User: How can a nanobody grip a site where greasy side chains lie among charged ones, when burying a charge without a partner is costly? The target is a ThiS family protein from unclassified Chloroflexota.

Target sequence: MNVLVEFAGISRVLTGVRDLPFSLEPGTSYRDLIRQLGTRFPALVGQVITPDGDALIPENKIALNGRRMIQESEMDTFPCEGDRLVLMSILAGG

Starting nanobody: QVQLVESGGGSVQAGGSLRLSCAASGSTFSILAAGWFRQAPGKEREGVAALYPGVGETYYANSVKGRFTVSLDNAKNTVYLQMNSLKPEDTALYYCAAFVRPLDSDDPGEEYYYWGQGTQVTVSA

Predicted starting complex, target first:
């Protein structure tokens, strides 16, 4: 399954890239994707992603297809083939 | 190049109100996301509020929910933070941040993240 991850706000600065295609195993949740993002881009950890690597710092969000934000209660749900996921990170964590 | 300028800070007694403004200078652009964070002396930065106009959503820290309101005036490209029922614990330097796209750009990859120099808010007991 393939998704496009786009970086907006501070995550654009921290990663140095606009977007990246990700090839995900079937059954990869948004939480699993956050872990993969933290592994691929360690600079996000502690700033956009929690120090444990398994959640977004609460003010940062994933926007789905430009339509809505993925809520904290939805982090164990799954993206679909061809989804565009924007890591919206306007506020840096401490 | 865009510069964000915060204004509206000052001193107020507990229970009072202030309205912060964050205006962009230098060029015309659309605001894709904007928000406010604060830092008190000896504390880490804390995200206060954010606004995501494209999806129509807002975020508020639990410590300010029901008291603070973030808004955007699209005509003026100005982000506001209305702060009501202020408490001494709200004393901090308040910063505005924005993710913007220049209006004269055809390239969706030309999006930039800026933050300001801050405006001081002091709430006395």
């Amino acid at each position: 399954m393939n998704v496009l991850v786009e970086f907006a706000g501070i995550s654009r600065v921290l990663t140095g890239v606009r977007d990246l295609p990700f090839s995900l195993e079937p059954g990869t949740s948004y939480r699993d994707l956050i872990r993969q993002l933290g592994t691929r881009f360690p600079a996000l950890v502690g700033q956009v992603i929690t120090p444990d690597g398994d959640a977004l710092i609460p003010e940062n969000k994933i926007a789905l297809n430009g339509r809505r934000m993925i809520q904290e209660s939805e982090m164990d749900t799954f993206p679909c083939e061809g989804d565009r996921l924007v890591l919206m990170s306007i506020l840096a964590g401490g | 190049q865009v510069q964000l300028v915060e204004s509206g800070g000052g001193s107020v007694q507990a229970g009072g109100s202030l309205r912060l403004s964050c205006a962009a200078s230098g060029s015309t652009f659309s605001i894709l996301a904007a928000g406010w964070f604060r830092q008190a002396p000896g504390k880490e930065r804390e995200g206060v509020a954010a606004l995501y106009p494209g999806v129509g959503e807002t975020y508020y820290a639990n410590s300010v929910k029901g008291r603070f309101t973030v808004s955007l005036d699209n005509a003026k490209n100005t982000v506001y933070l209305q702060m009501n029922s202020l408490k001494p614990e709200d004393t901090a330097l308040y910063y505005c941040a924005a993710f913007v796209r220049p209006l004269d750009s055809d390239d969706p990859g030309e999006e930039y993240y800026y933050w300001g120099q801050g405006t001081q808010v002091t709430v006395s007991a």

Model: It has to cover the nonpolar surface while leaving charged groups either paired or in water. All the structures and binding outcomes here are computed predictions, not measurements. Numbering runs sequentially along each chain, without an antibody scheme. Substitutions are always in the binder, and each variant is compared with the baseline, the best design so far.

User: What does V55F do in CDR2?

Model: Predicted binding is stronger, and this variant becomes the baseline. The binder's Val55 lies against the target's Arg67, Arg68 and Met69. Phenylalanine keeps those contacts and also reaches Ala63 and Gly66, so the gain probably comes from its broad ring covering more surface.

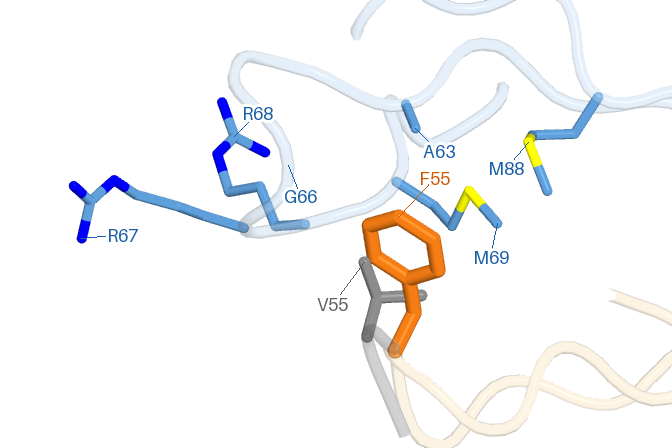
V55F is shown with the old side chain gray, the new one orange, and target residues including Ala63, Gly66 and Met69 blue. The close-ups each come from a single predicted structure, whose polar contacts are dashed; the text goes by what most predictions agree on, which may be fewer bonds.

User: What about Y52D+Y113S?

Model: The modelled interaction gets much weaker, with no reliable placement of the binder. In the baseline, its Tyr52 touches the target's Lys61, Met69, Met88 and Ile90 and hydrogen-bonds to the Glu59 backbone. Tyr113, in CDR3, covers target Gly9, Ile10, Val13 and Ile90 and hydrogen-bonds to the Ile90 backbone. Short polar residues probably cannot replace those rings, though either loss could dominate.

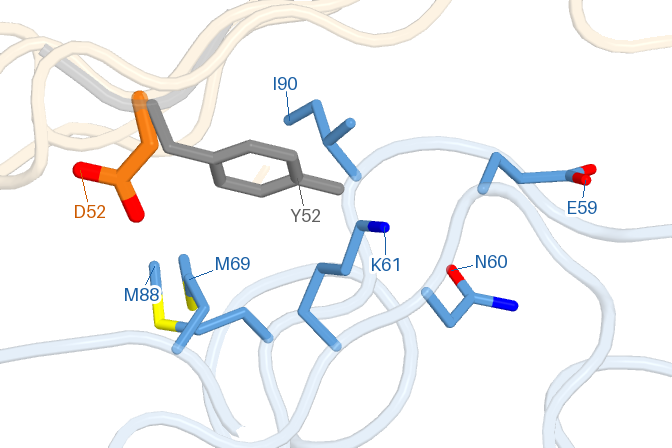
Y52D is overlaid on the baseline pose near target Glu59, Lys61, Met69 and Ile90.

User: And F55D+F99R?

Model: Predicted binding is far weaker, and no dependable complex emerges. Phe55 gives up its ring, as does CDR3's Phe99, which rests on the target's Ala8 and Gly9. Both become charged, and the cost of stripping water from those charges may explain the result.

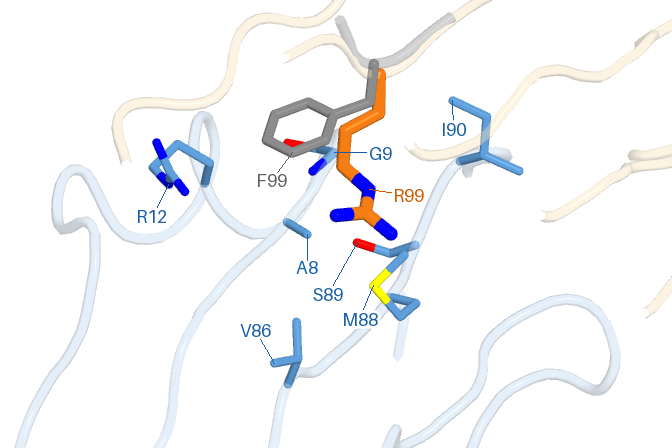
F99R is overlaid on the baseline pose near target Ala8, Gly9 and Arg12.

User: How does A34P fare in CDR1?

Model: It is computed to be strongly unfavorable, leaving the binding mode unresolved. The binder's Ala34 only grazes target Ile90, so lost contact explains little. Proline restricts the backbone and lacks an amide hydrogen, which may disturb the nanobody's local structure.

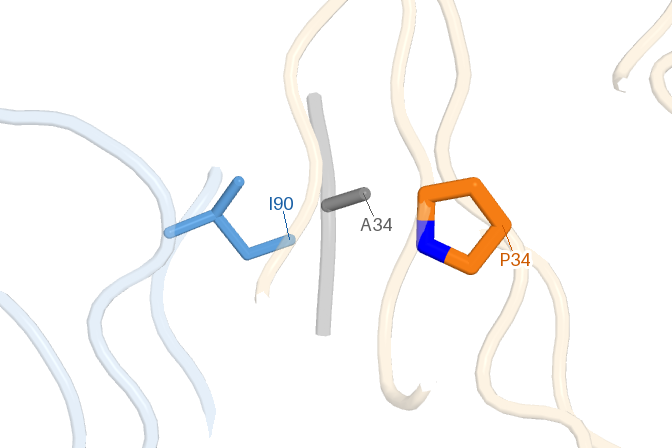
A34P is shown beside target Ile90.

User: What happens with E57L+Y59F in CDR2?

Model: This is a much poorer predicted binder, without a credible docked arrangement. The binder's Glu57 touches target Met69 and hydrogen-bonds to Gln71, a bond leucine cannot make. Its Tyr59 lies against target Pro58 and Glu59, and phenylalanine keeps the ring but drops the hydroxyl. This edge may need polar groups, but the two effects are not separated.

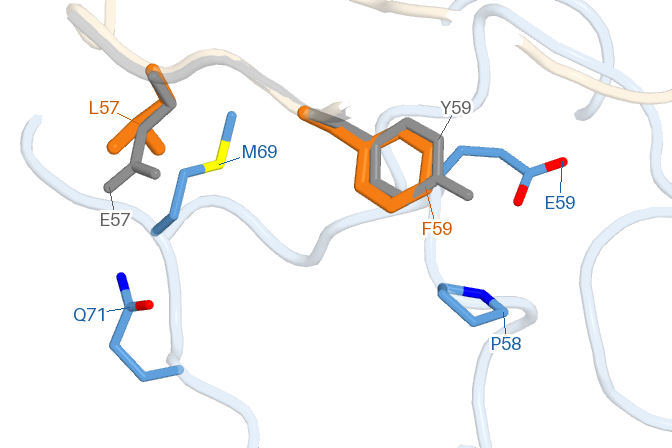
E57L+Y59F is overlaid on the baseline pose near target Pro58, Glu59, Met69 and Gln71.

User: What is the effect of Y52H+A97V?

Model: The predicted effect is strongly negative, and the binder's position becomes uncertain. Histidine is shorter than Tyr52 and may not reach the target's Glu59 backbone. Ala97, in CDR3, already touches target Ile90, so a branched valine could crowd it. Either could be responsible.

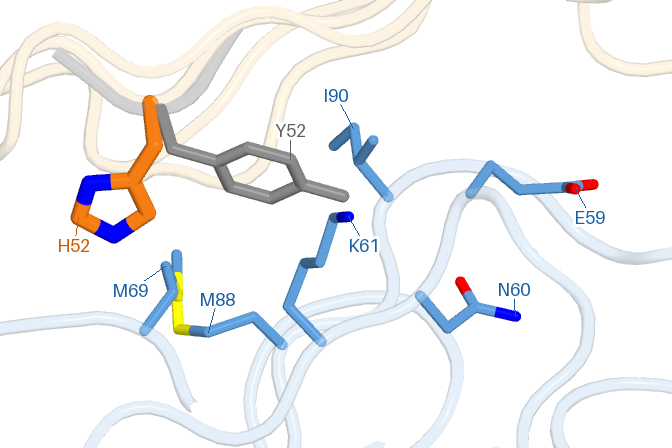
Y52H is overlaid on the baseline pose near target Glu59, Lys61 and Met88.

User: What about E110D in CDR3?

Model: Predicted binding is essentially unchanged, so the baseline keeps Glu110. Neither acid makes lasting contact with the target in this setting, and the charge stays the same.

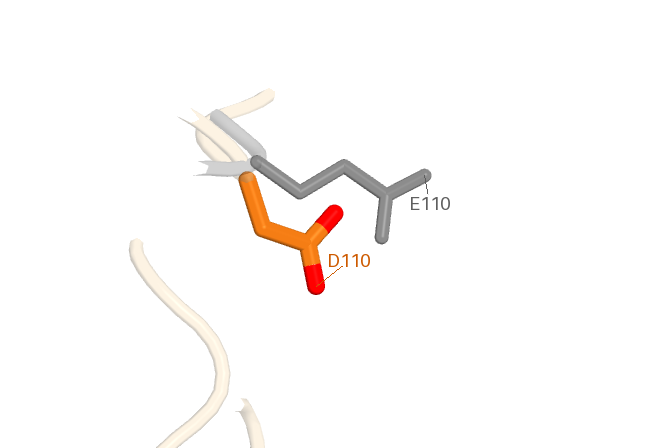
E110D is shown with no target residue close enough to draw.

User: And A33Q+F55T?

Model: The modelled interaction weakens sharply, and no trustworthy pose remains. Ala33, in CDR1, sits against target Ile90, where a longer polar glutamine may not fit. Threonine also removes the Phe55 ring from the target patch spanning Ala63 to Met69. Crowding, lost coverage or both could contribute.

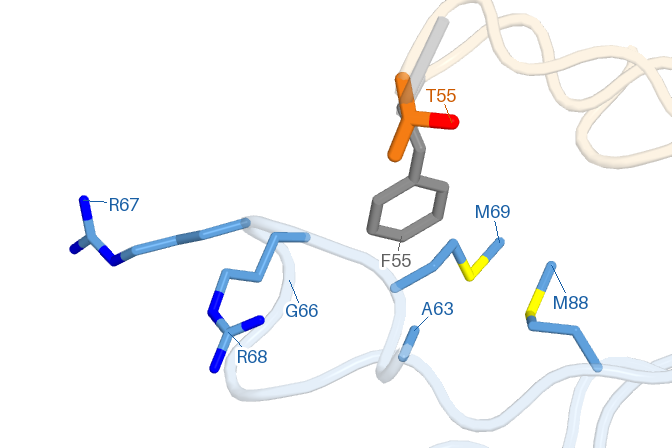
F55T is overlaid on the baseline pose near target Ala63, Gly66, Arg67 and Met69.

User: How does Y52D+F99I compare?

Model: Predicted binding is much weaker, with no settled orientation on the target. Aspartate replaces Tyr52 beside the target's methionines, while isoleucine changes the shape facing target Ala8 and Gly9. Both Y52D variants fare badly, which casts suspicion on that substitution without isolating it.

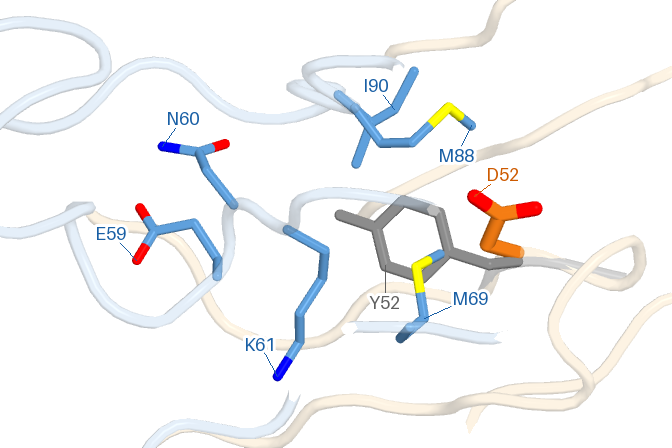
Y52D is overlaid on the baseline pose near target Lys61, Met69, Met88 and Ile90.

User: What does A50G+F99W do?

Model: The pair is computed to be highly unfavorable and yields no convincing complex. Ala50, in CDR2, only brushes target Ile90 and Leu91, but glycine could loosen the binder's backbone. Tryptophan may also be too bulky for the space Phe99 occupies against target Ala8 and Gly9.

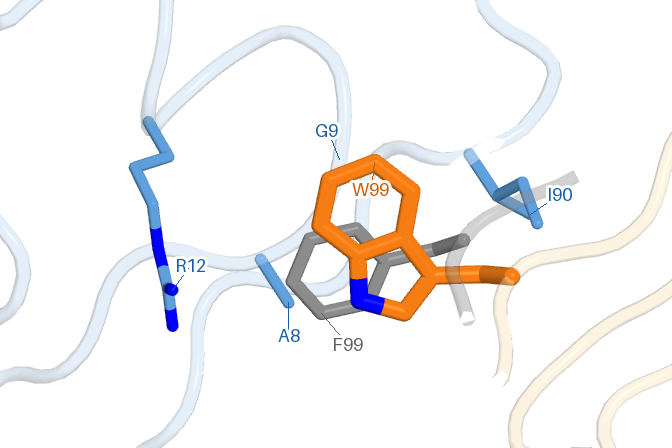
F99W is shown near target Ala8, Gly9, Arg12 and Ile90.

User: And A34S?

Model: The predicted effect is neutral, and Ala34 stays. Serine is nearly the same size and makes the same glancing contact with target Ile90, so its hydroxyl seems to add nothing.

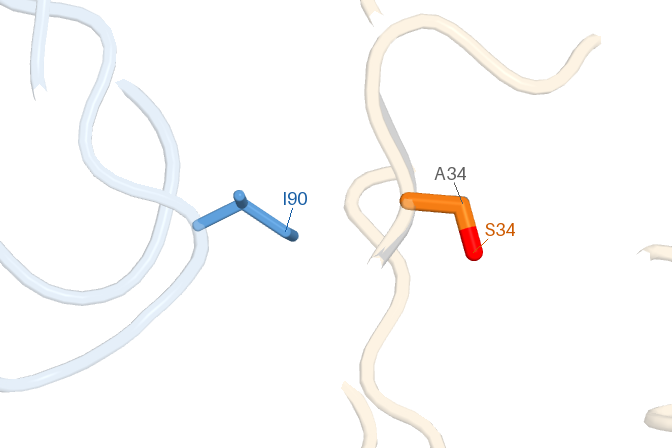
A34S is shown beside target Ile90.

User: What happens with G35T+E111L?

Model: The variant is a far poorer predicted binder, and its placement is unreliable. Gly35, in CDR1, just skims target Ile90 and Leu91, and there may be no room for a side chain. In CDR3, leucine cannot keep Glu111's salt bridge to target Arg12. Either change might account for the loss.

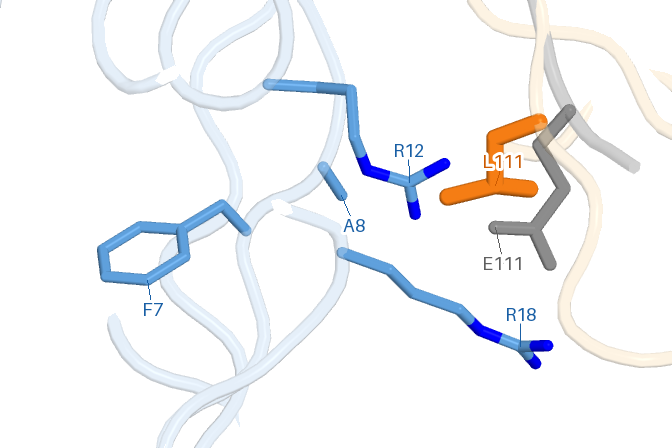
E111L is overlaid on the baseline pose near target Ala8, Arg12 and Arg18.

User: What about A34M?

Model: The modelled interaction gets weaker. Methionine, like alanine, hardly meets target Ile90, and the binder's Glu111 actually gains a backbone hydrogen bond to target Arg12, so the contacts do not explain the decline. Together with the serine and proline results, it suggests that position 34 suits a small residue with an ordinary backbone.

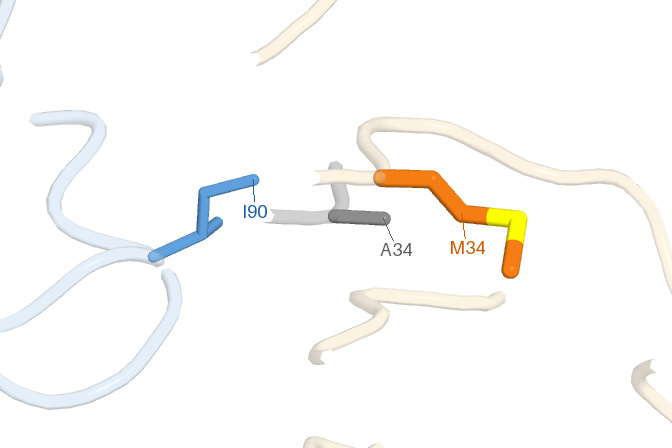
A34M is shown beside target Ile90.

User: How does Y52W+F55M fare?

Model: Predicted binding stays about level, so the baseline holds. Trp52 keeps contact with target Met69, Met88 and Ile90, but loses Lys61 and the hydrogen bond to Glu59. Met55 covers the target from Gly66 to Met69 but misses Ala63, and the binder's Ala97 loses touch with Ile90. Large, mostly nonpolar replacements appear tolerable here, even without that hydrogen bond.

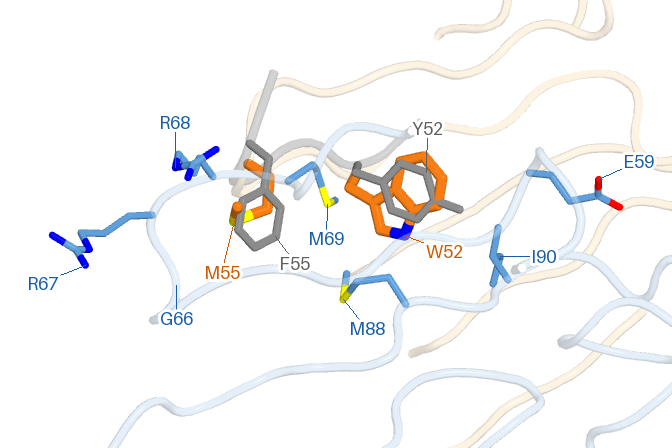
Y52W+F55M is shown near target Gly66, Arg67, Met69, Met88 and Ile90.

User: And E57D+F99L?

Model: The predicted effect is positive, and both substitutions enter the baseline. Asp57 still touches target Met69 but trades the Gln71 hydrogen bond for a salt bridge with Lys61. Leu99 meets target Ile90 instead of Ala8 and Gly9.

The surroundings shift too. The binder's Arg45 reaches target Ala92, its Gly109 backbone hydrogen-bonds to Arg12, and its Glu111 touches Ala8. Meanwhile, binder Phe37 loses target Leu91, and Tyr52 and Ala97 lose Ile90. The new charge pair and leucine's nonpolar fit are both plausible contributors, but neither is tested alone.

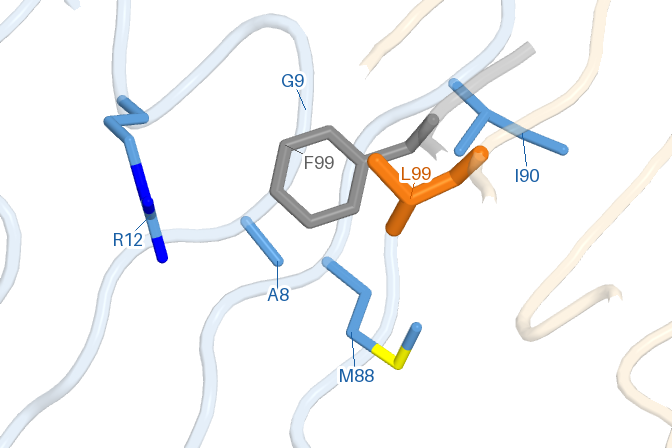
F99L is shown near target Ala8, Gly9, Met88 and Ile90.

User: What does Y52W+E110D do?

Model: The modelled interaction gets stronger, and this pair is carried forward. Glu110 only grazes target Arg18, whereas Asp110 lies against it and forms salt bridges with both Arg12 and Arg18. Trp52 retains target Lys61 and Met69 while giving up Met88 and the Glu59 hydrogen bond.

The binder's Gly47 gains a backbone-to-backbone hydrogen bond with target Ala92, and Tyr113 picks up Gly9. Binder Glu111 loses its nonpolar contacts with Ala8 and Arg12 and its hydrogen bond to Gly9, and sits near the like charge of target Glu6. The salt bridges are an appealing explanation, but E110D alone is neutral on the earlier baseline, so any benefit probably depends on the accompanying substitutions.

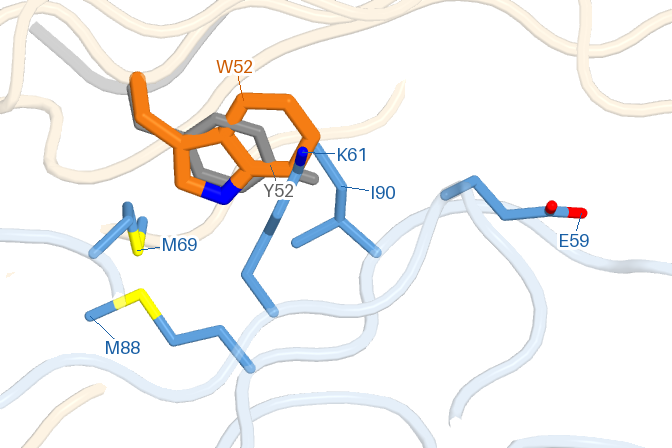
Y52W is shown near target Glu59, Lys61, Met69 and Met88.

User: What about A34S+G56D?

Model: Predicted binding scarcely changes, and neither substitution is kept. Ser34 grazes target Ile90 as alanine does, and CDR2 position 56 has no persistent target contact as glycine or aspartate. The binder's Glu111 gains a backbone hydrogen bond to target Arg12, without evident benefit.

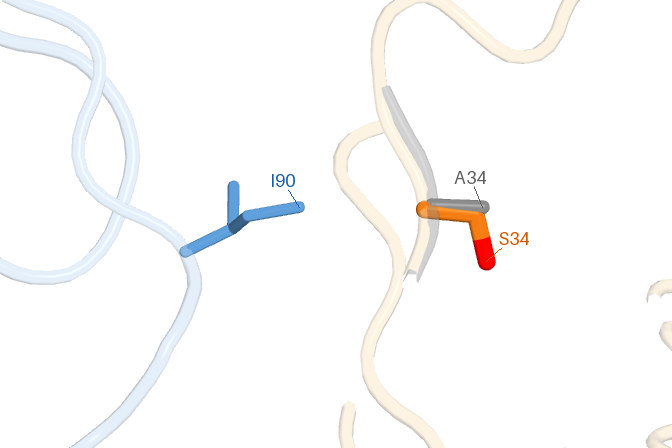
A34S is shown next to target Ile90.

User: Which design is best overall?

Model: The one carrying Y52W+F55's parent substitution V55F, together with E57D+F99L+E110D. Its predicted binding is far stronger than that of the starting nanobody, although the modelled interface is only moderately certain.

Final nanobody: QVQLVESGGGSVQAGGSLRLSCAASGSTFSILAAGWFRQAPGKEREGVAALWPGFGDTYYANSVKGRFTVSLDNAKNTVYLQMNSLKPEDTALYYCAALVRPLDSDDPGDEYYYWGQGTQVTVSA

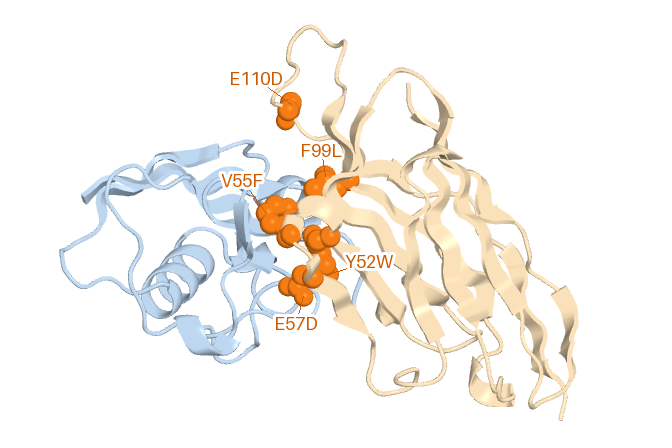
The whole final complex shows the target pale blue, the binder pale orange, and side chains that differ from the start as orange spheres.

User: So what does this target want from a binder?

Model: The predictions favor large, mostly nonpolar side chains at binder positions 52 and 55, covering the target around Met69. Phe55 is the only gain traced to a single substitution. Around target Ile90 and Leu91, they favor keeping the binder's small Ala33 and Ala50 and the rings of Tyr59 and Tyr113. Leu99 fits against target Ala8 and Met88 in the final model, while the nanobody framework holds the target's tail at Ala92.

They also favor acids placed beside the target's positive charges: Asp57 at Lys61, and Asp107, Asp110 and Glu111 at Arg12 and Arg18. An acid with no partner in reach brings no predicted gain.

The predictions argue against proline or methionine at binder position 34. Less certainly, because the evidence comes from paired substitutions, they disfavor small polar or charged replacements for the contacting rings, extra bulk at positions 33, 35 and 97, and leucine in place of the acids at 57 and 111.